Mutations at the interface of a nanobody and a DinB-like domain

The target, a DinB-like domain-containing protein from Chloroflexota (possibly a single domain of it): MDYSEIIISQYQAALEMLKQTIARCPDSIWNSPDDKTRFWHIAYHALFYTHLYLQDSEQAFTPWAKHRKEYQFIGHLPWPPHSPPQISEPYDKDSVLEYLAFCQRQVIERVPQLNPEAASGFDWLPFSKLELQFYTIRHIQQHTGELMERLGTRADVKIDWVGMQHTMPTER

The starting nanobody, numbered sequentially along its chain rather than by an antibody scheme: EVQLVESGGGLVQAGESLRLSCAASGSISNAESSGWYRQPPGKQREGVAAIYLDGRLKYAESVKGRFAISKANAKNTVYLQMNSLRPEDTAVYYCKVFYDWNLYWGQGTQVTVSS

Structure prediction before any mutation:
């Protein structure tokens, strides 16, 4: 069975929900100093790991052209002394939406090329590339739900559920 | 937040044994992977051994049969038993844990094996 259409549909559905979550975020919430982890930063983090886990391996990964060093990390760096990442300027909404659109294209380009039975390509994730896609979709939804809760609670904004999406979304 | 501190390194003769410990500051019982890496002088860091949440073990070919990884969840500690040490095992040994969506590295401990 070719799982590519199913995987693409669920990636795009998850990314569409994240896209709407980003698009509808008020300026006051985007980089609110009241949040330990800023709204924009969670969104960027989710997109970075979507991009990373679509690649054949850690060694095959080239960061997005506008990637800023350490911005993928929320909380702390992986190296001692595990300091917080050095974050100066937040990404603006247009930049995060640009990266999201890039991730949507990466899904379409890379999912059909995956060998679903091959190892994930990431030595800390000891499962197949097939399972890695479910893992990654779950990660997108976890962070999207976190952000949706902020919007619902603080701005009375509701993001509609997207059940499936087989094609690239129309540009806005 | 989890900090990792390696210990047990030192200078030994070829054929001797060492046991490395990697103590975590918090629980690692649910860590998806825990492992040991090493960086030989002038070379890139390389994987040595890993233990996964489901109990599977992985070893570099060069250490199979000589090294054994284990994990004591009650002590938040990952061990590397290194037997029949060779001069080529000389390296800084690093602990690495993947836990709660984050990678954590230790500071490293030096192992030097003289002939």
């Amino acid at each position: 069975m070719d799982y590519s259409e199913i995987i693409i549909s669920q990636y795009q559905a998850a990314l569409e929900m994240l896209k709407q979550t980003i698009a509808r975020c008020p300026d006051s919430i985007w980089n609110s100093p009241d949040d330990k982890t800023r709204f924009w930063h969670i969104a960027y983090h989710a997109l970075f790991y979507t991009h990373l886990y679509l690649q054949d391996s850690e060694q095959a990964f080239t960061p997005w052209a506008k990637h800023r060093k350490e911005y993928q990390f929320i909380g702390h760096l992986p190296w001692p002394p595990h300091s917080p990442p050095q974050i100066s300027e937040p990404y603006d909404k247009d930049s995060v939406l640009e990266y999201l659109a890039f991730c949507q294209r990466q899904v379409i380009e890379r999912v059909p090329q995956l060998n679903p039975e091959a190892a994930s390509g990431f030595d800390w994730l000891p499962f197949s590339k097939l399972e890695l896609q479910f893992y990654t979709i779950r990660h997108i939804q976890q962070h999207t739900g976190e952000l949706m809760e902020r919007l619902g609670t603080r701005a009375d904004v509701k993001i509609d559920w997207v059940g499936m999406q087989h094609t690239m979304p129309t540009e806005r | 937040e989890v900090q990792l501190v390696e210990s047990g390194g030192g200078l030994v003769q070829a054929g001797e044994s060492l046991r490395l410990s990697c103590a975590a500051s918090g629980s690692i019982s649910n860590a998806e992977s825990s492992g040991w890496y090493r960086q030989p002088p002038g070379k890139q860091r390389e994987g040595v051994a890993a233990i996964y949440l489901d109990g599977r073990l992985k070893y570099a070919e060069s250490v199979k049969g000589r090294f054994a990884i284990s994990k004591a969840n009650a002590k938040n500690t990952v061990y590397l038993q290194m037997n029949s040490l060779r001069p080529e095992d000389t390296a800084v040994y690093y602990c690495k844990v993947f836990y709660d969506w984050n990678l954590y590295w230790g500071q490293g401990t030096q192992v030097t094996v003289s002939s």

The site on the target comprised a loop rich in proline and histidine (I74, H76 and P78 to H82), a second loop (D123, W124, L125, P126 and F127), and the helical residues Y135, H139 and Q142. The nanobody met it with all three CDRs and part of its framework. Every structure and binding outcome described here was computed, not measured. Each design was made from, and compared with, the best one so far, called the baseline.

Design 1. The mutations L103→T/Y104→H altered neighboring CDR3 residues. L103 had rested against the target's W124, while Y104 had lain against the target's H76 and H82 and hydrogen-bonded to H76. Predicted affinity fell, and the pair was dropped. The model could not place the variant reliably, so no new contacts could be read, and the loss could not be assigned to either mutation.

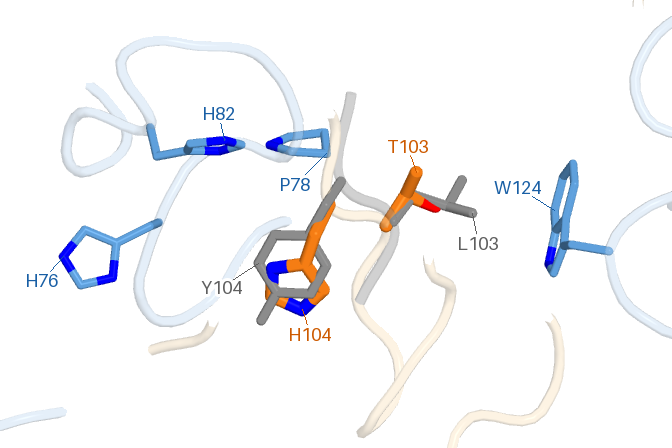
L103→T/Y104→H near target H76, P78, H82 and W124, with old side chains in gray, new ones in orange and target residues in blue. Throughout, dashed lines are the polar contacts of just the one model drawn; the text goes by what most predictions agree on, which may be fewer bonds.

Design 2. S33→T/N102→Q lengthened a CDR1 serine that had touched the target's W124 and a CDR3 asparagine that had touched the target's H76. The design was more likely to bind, by the model, and became the baseline. T33 kept the W124 contact and added a hydrogen bond to its backbone, while Q102 bonded to the backbone of H76. Anchoring both loops may have helped, though the two contributions were not separated.

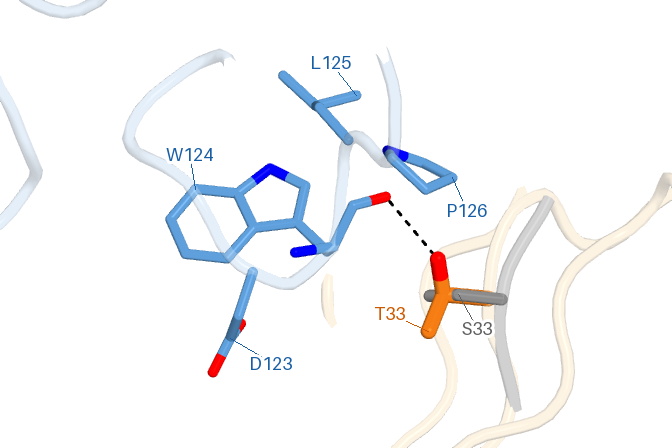
S33→T beside target D123, W124, L125 and P126.

Design 3. F98→V replaced a CDR3 ring that had sat against the target's W124 and L125. The mutation was predicted to diminish binding sharply and was discarded. No dependable complex emerged. Valine is nonpolar but short and branched, and it probably could not cover the surface that phenylalanine had.

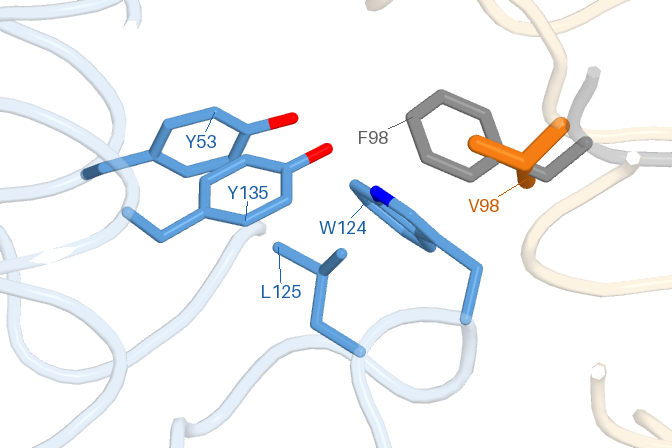
F98→V with target Y53, W124, L125 and Y135.

Design 4. In CDR2, R56→Y exchanged an arginine that had touched the target's P126 and hydrogen-bonded to its backbone. The variant was far less likely to bind, by the model, and the baseline stood. Its position on the target was uncertain. A backbone carbonyl suits arginine's flexible hydrogen-bond donor, which a rigid tyrosine presumably could not imitate.

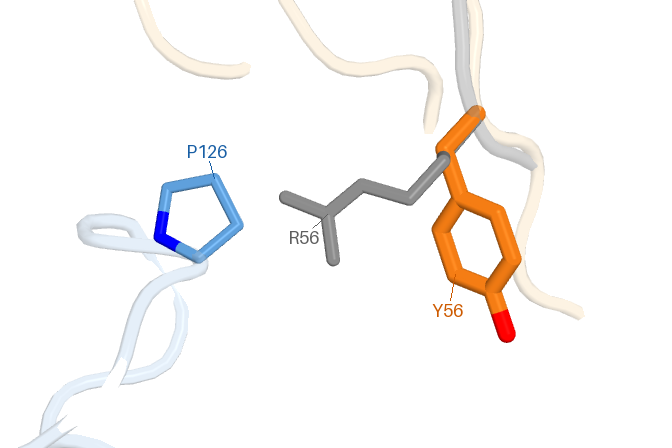
R56→Y near target P126, with the variant superimposed on the earlier design's pose.

Design 5. Y52→N/Y104→Q substituted amides for two tyrosines. Y52, in CDR2, had lain against the target's P126, and Y104 in this baseline had touched the target's H82. Predicted affinity fell steeply, so neither mutation was kept. Again the model found no trustworthy arrangement. Aromatic rings pair well with proline and histidine, and losing that packing was a plausible cause, but the shares of the two positions were unknown.

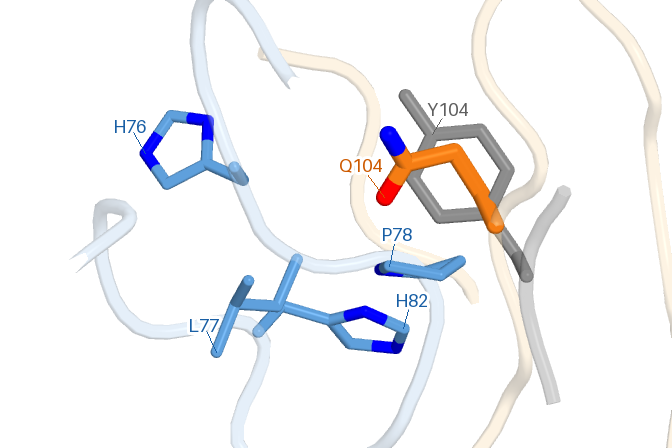
Y104→Q with target H76, L77, P78 and H82.

Design 6. E32→L removed a CDR1 glutamate that had hydrogen-bonded to the target's Y135. This was predicted to boost binding greatly, and the design became the baseline. L32 settled against the target's L125 and P126, while the binder's W101 lost contact with the target's Y49, Y53 and Y135. A leucine on this nonpolar patch was apparently worth more than the hydrogen bond, perhaps partly because no charge had to be drawn out of water.

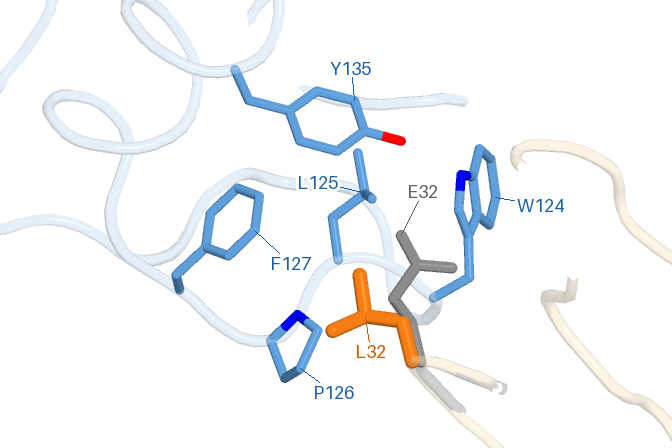
E32→L among target W124, L125, P126, F127 and Y135.

Design 7. L103→G deleted the side chain that had leaned on the target's W124. Predicted affinity was essentially unchanged, and the baseline was retained. G103 only grazed the target's P78, and the salt bridge between the binder's K96 and the target's D123 disappeared. Neither that bridge nor the leucine seemed indispensable here.

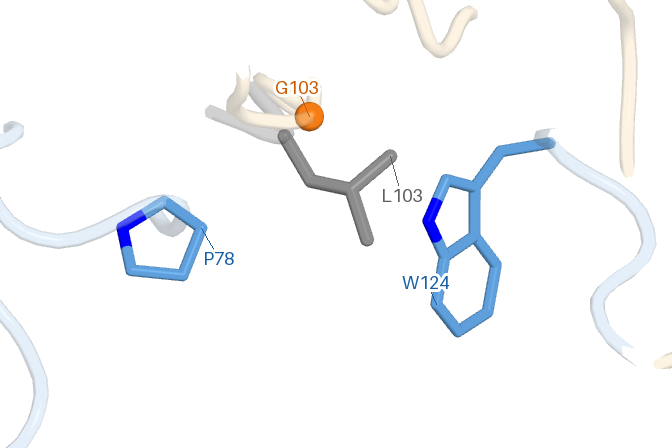
L103→G with target P78 and W124.

Design 8. L32→F enlarged the CDR1 residue lying on the target's L125 and P126. The design was less likely to bind, by the model, and leucine stayed. F32 kept those contacts and reached the target's F127. Elsewhere, the binder's E1 bonded to H76, its W101 regained Y135, and its Q102 switched from the backbone of H76 to that of I74. The added contacts did not explain the decline, although the shifts suggested that the ring was awkward to accommodate.

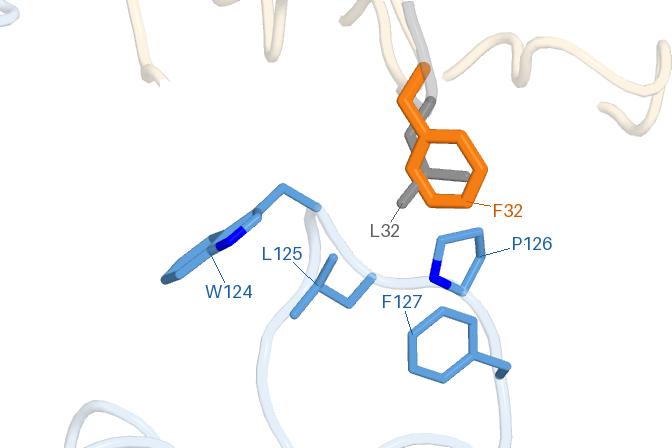
L32→F against target W124, L125, P126 and F127.

Design 9. L103→V shortened the CDR3 leucine next to the target's W124. The model found the variant about as likely to bind as the baseline, which remained in place. V103 still touched W124. Together with the glycine result, this implied that the contact contributed little.

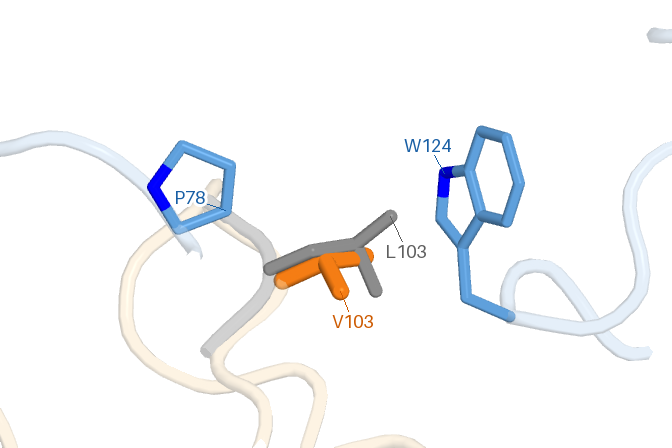
L103→V with target P78 and W124.

Design 10. Y104→R put a positive charge where tyrosine had contacted the target's H76 and H82 and hydrogen-bonded to H76. Predicted affinity held steady, and the mutation was not adopted. R104 retained only the H82 contact, and the binder's Q102 moved its backbone bond from H76 to I74. The tyrosine's hydrogen bond thus appeared dispensable, and arginine's long side chain may have substituted for the ring against H82.

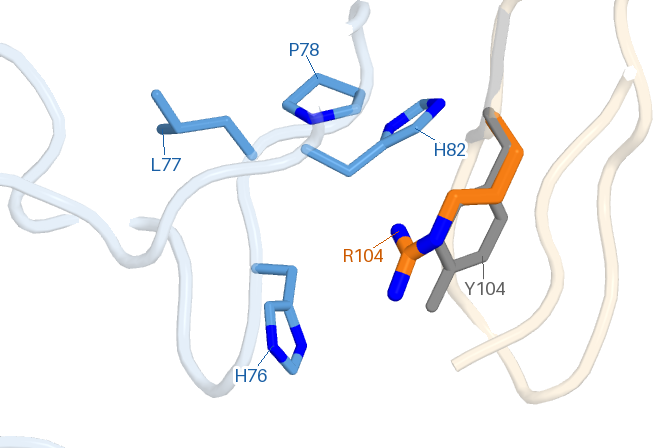
Y104→R near target H76, L77, P78 and H82.

Design 11. T33→F/Y104→V enlarged one residue and shrank another. T33 had touched the target's W124 and bonded to its backbone, and Y104 had engaged the target's H76 and H82. The pair was predicted to diminish binding and was set aside. F33 lay against D123 and W124 without the hydrogen bond, and V104 merely brushed P78 and H82. The binder's Y52 gained a bond to the D123 backbone and its R56 a contact with P126, but its Q102 lost the bond to the H76 backbone. Either mutation could have been responsible.

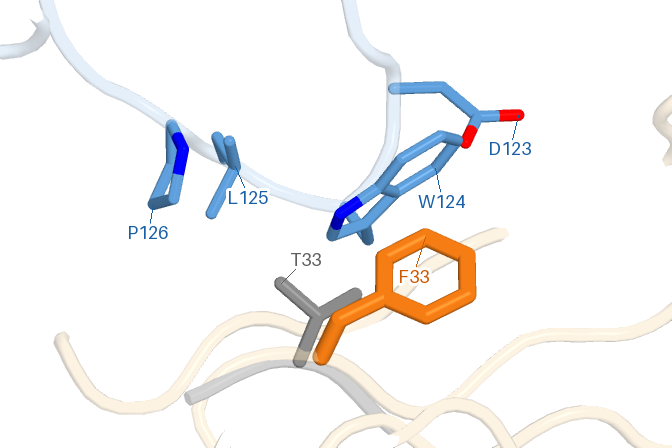
T33→F beside target D123, W124, L125 and P126.

Design 12. Y52→R replaced the CDR2 ring resting on the target's P126. Predicted affinity fell markedly, and tyrosine was kept. R52 still touched P126, as the binder's T33 now did, and it hydrogen-bonded to that residue's backbone. However, the binder's R56 lost its own bond there, and Q102 lost its bond to the H76 backbone. The new arginine seemed to displace its neighbor's interaction while giving up favorable ring-on-proline packing.

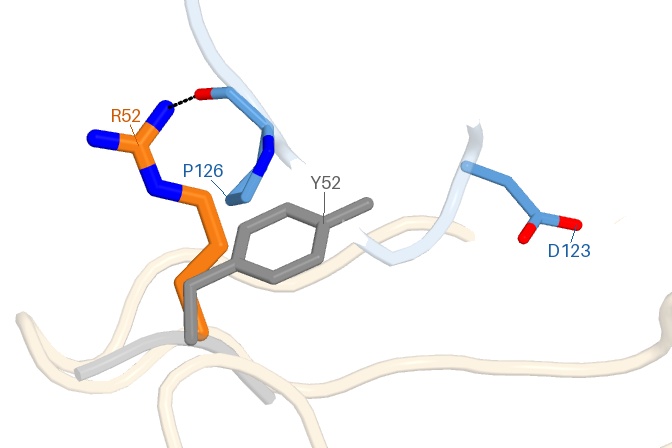
Y52→R with target D123 and P126.

Design 13. L103→I rearranged the branching of the side chain beside the target's W124. No appreciable change in binding was predicted, and the baseline carried on. I103 touched the target's P78 as well as W124. The extra contact brought no evident benefit, as expected of a tolerant position.

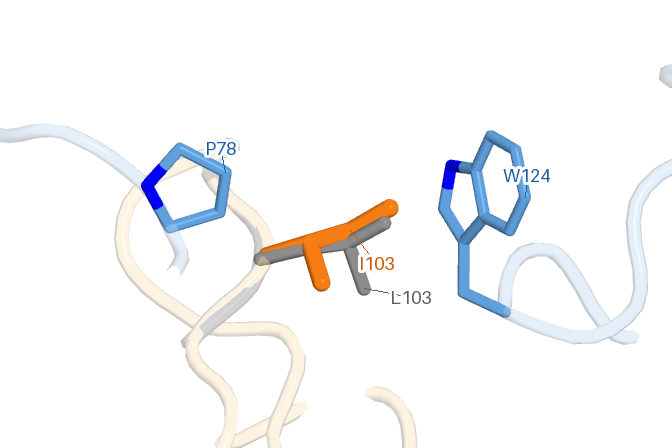
L103→I with target P78 and W124.

Design 14. W101→Q/Y104→F changed two CDR3 aromatics. W101 had lain against the target's H45, I74 and H143, and Y104 had contacted the target's H76 and H82, with a hydrogen bond to H76. Predicted affinity rose, and both mutations entered the baseline. Q101 hydrogen-bonded to the target's H139 and Q142. F104 preserved the packing on both histidines without the hydroxyl bond, and the binder's Q102 lost its bond to the H76 backbone. An amide may have suited the polar helical residues better than tryptophan, but neither mutation was tested alone.

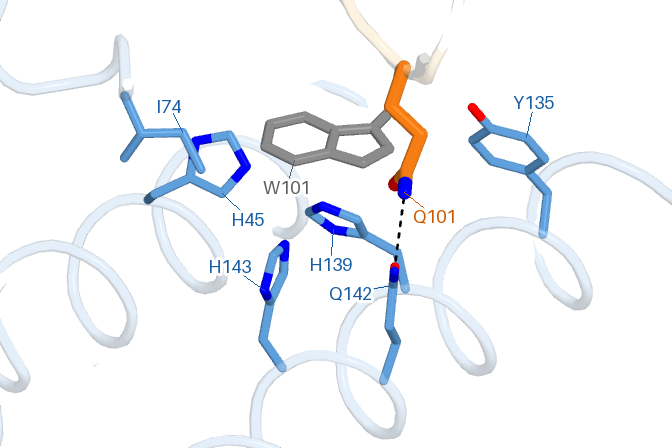
W101→Q among target H45, I74, Y135, H139, Q142 and H143.

Design 15. F98→N introduced a small polar residue in place of the ring on the target's W124 and L125. By the model, the design was less likely to bind, and F98 was retained. N98 touched W124 and bonded to its backbone but no longer reached L125, and the binder's Q101 lost its bond to H139. As with valine, a smaller residue apparently could not replace the ring's broad nonpolar surface.

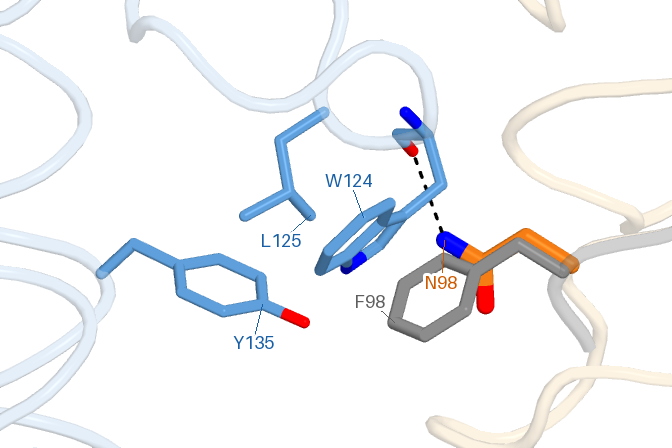
F98→N with target W124, L125 and Y135.

Design 16. T33→F, now on its own, replaced the threonine that had touched the target's W124 and bonded to its backbone. The mutation was predicted to diminish binding and was rejected. F33 again contacted D123 and W124, the binder's Y52 bonded to the D123 backbone, and its F104 lost contact with H76. A small hydrogen-bonding residue appeared to fit better than a bulky ring, which may also have contributed to the decline in design 11.

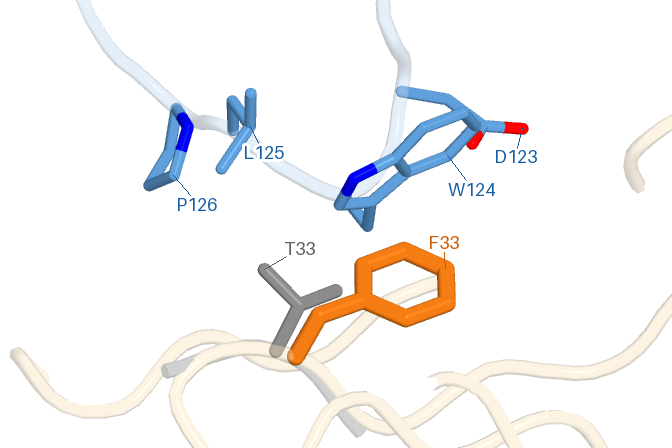
T33→F beside target D123, W124, L125 and P126.

The best overall was design 14, which carried E32→L/S33→T/W101→Q/N102→Q/Y104→F. It had a confidently modelled interface and was far more likely to bind, by the model, than the starting nanobody.

Its sequence: EVQLVESGGGLVQAGESLRLSCAASGSISNALTSGWYRQPPGKQREGVAAIYLDGRLKYAESVKGRFAISKANAKNTVYLQMNSLRPEDTAVYYCKVFYDQQLFWGQGTQVTVSS

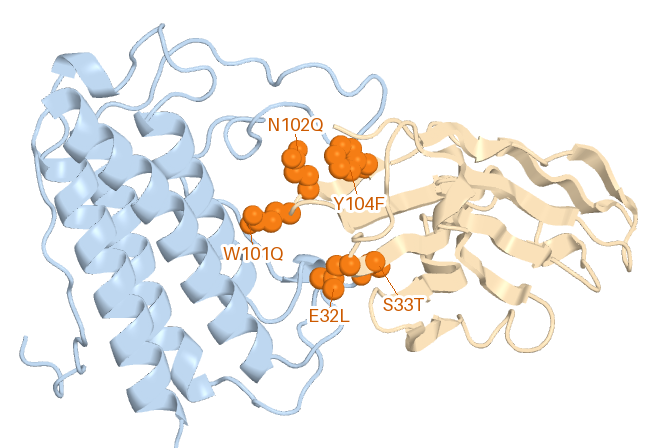
The whole final complex, with the target in pale blue, the binder in pale orange and side chains that differ from the start as orange spheres.

The predictions favored, above all, a close fit to the target's loop from D123 to P126. On the binder, this meant leucine at 32 against L125 and P126, aromatic rings at 98 against W124 and L125 and at 52 against P126, and hydrogen bonds to the loop's backbone from a small threonine at 33 and an arginine at 56. Glutamine at 101 facing the target's H139 and Q142, glutamine at 102 bonding to H76, and phenylalanine at 104 on H76 and H82 completed the preferred set, although each arrived as half of a pair. The binder's Y37 and K96 against D123, and its W105 along P78 to H82, contacted the target in both the first and final complexes but were never varied.

Position 103 tolerated glycine, valine and isoleucine, and position 104 tolerated arginine. The predictions disfavored glutamate or phenylalanine at 32, a bulky ring at 33, smaller residues at 98, and exchanging tyrosine for arginine at 52 or the reverse at 56. Additional contacts were no guarantee of higher predicted affinity, particularly when they displaced interactions that neighboring residues already made.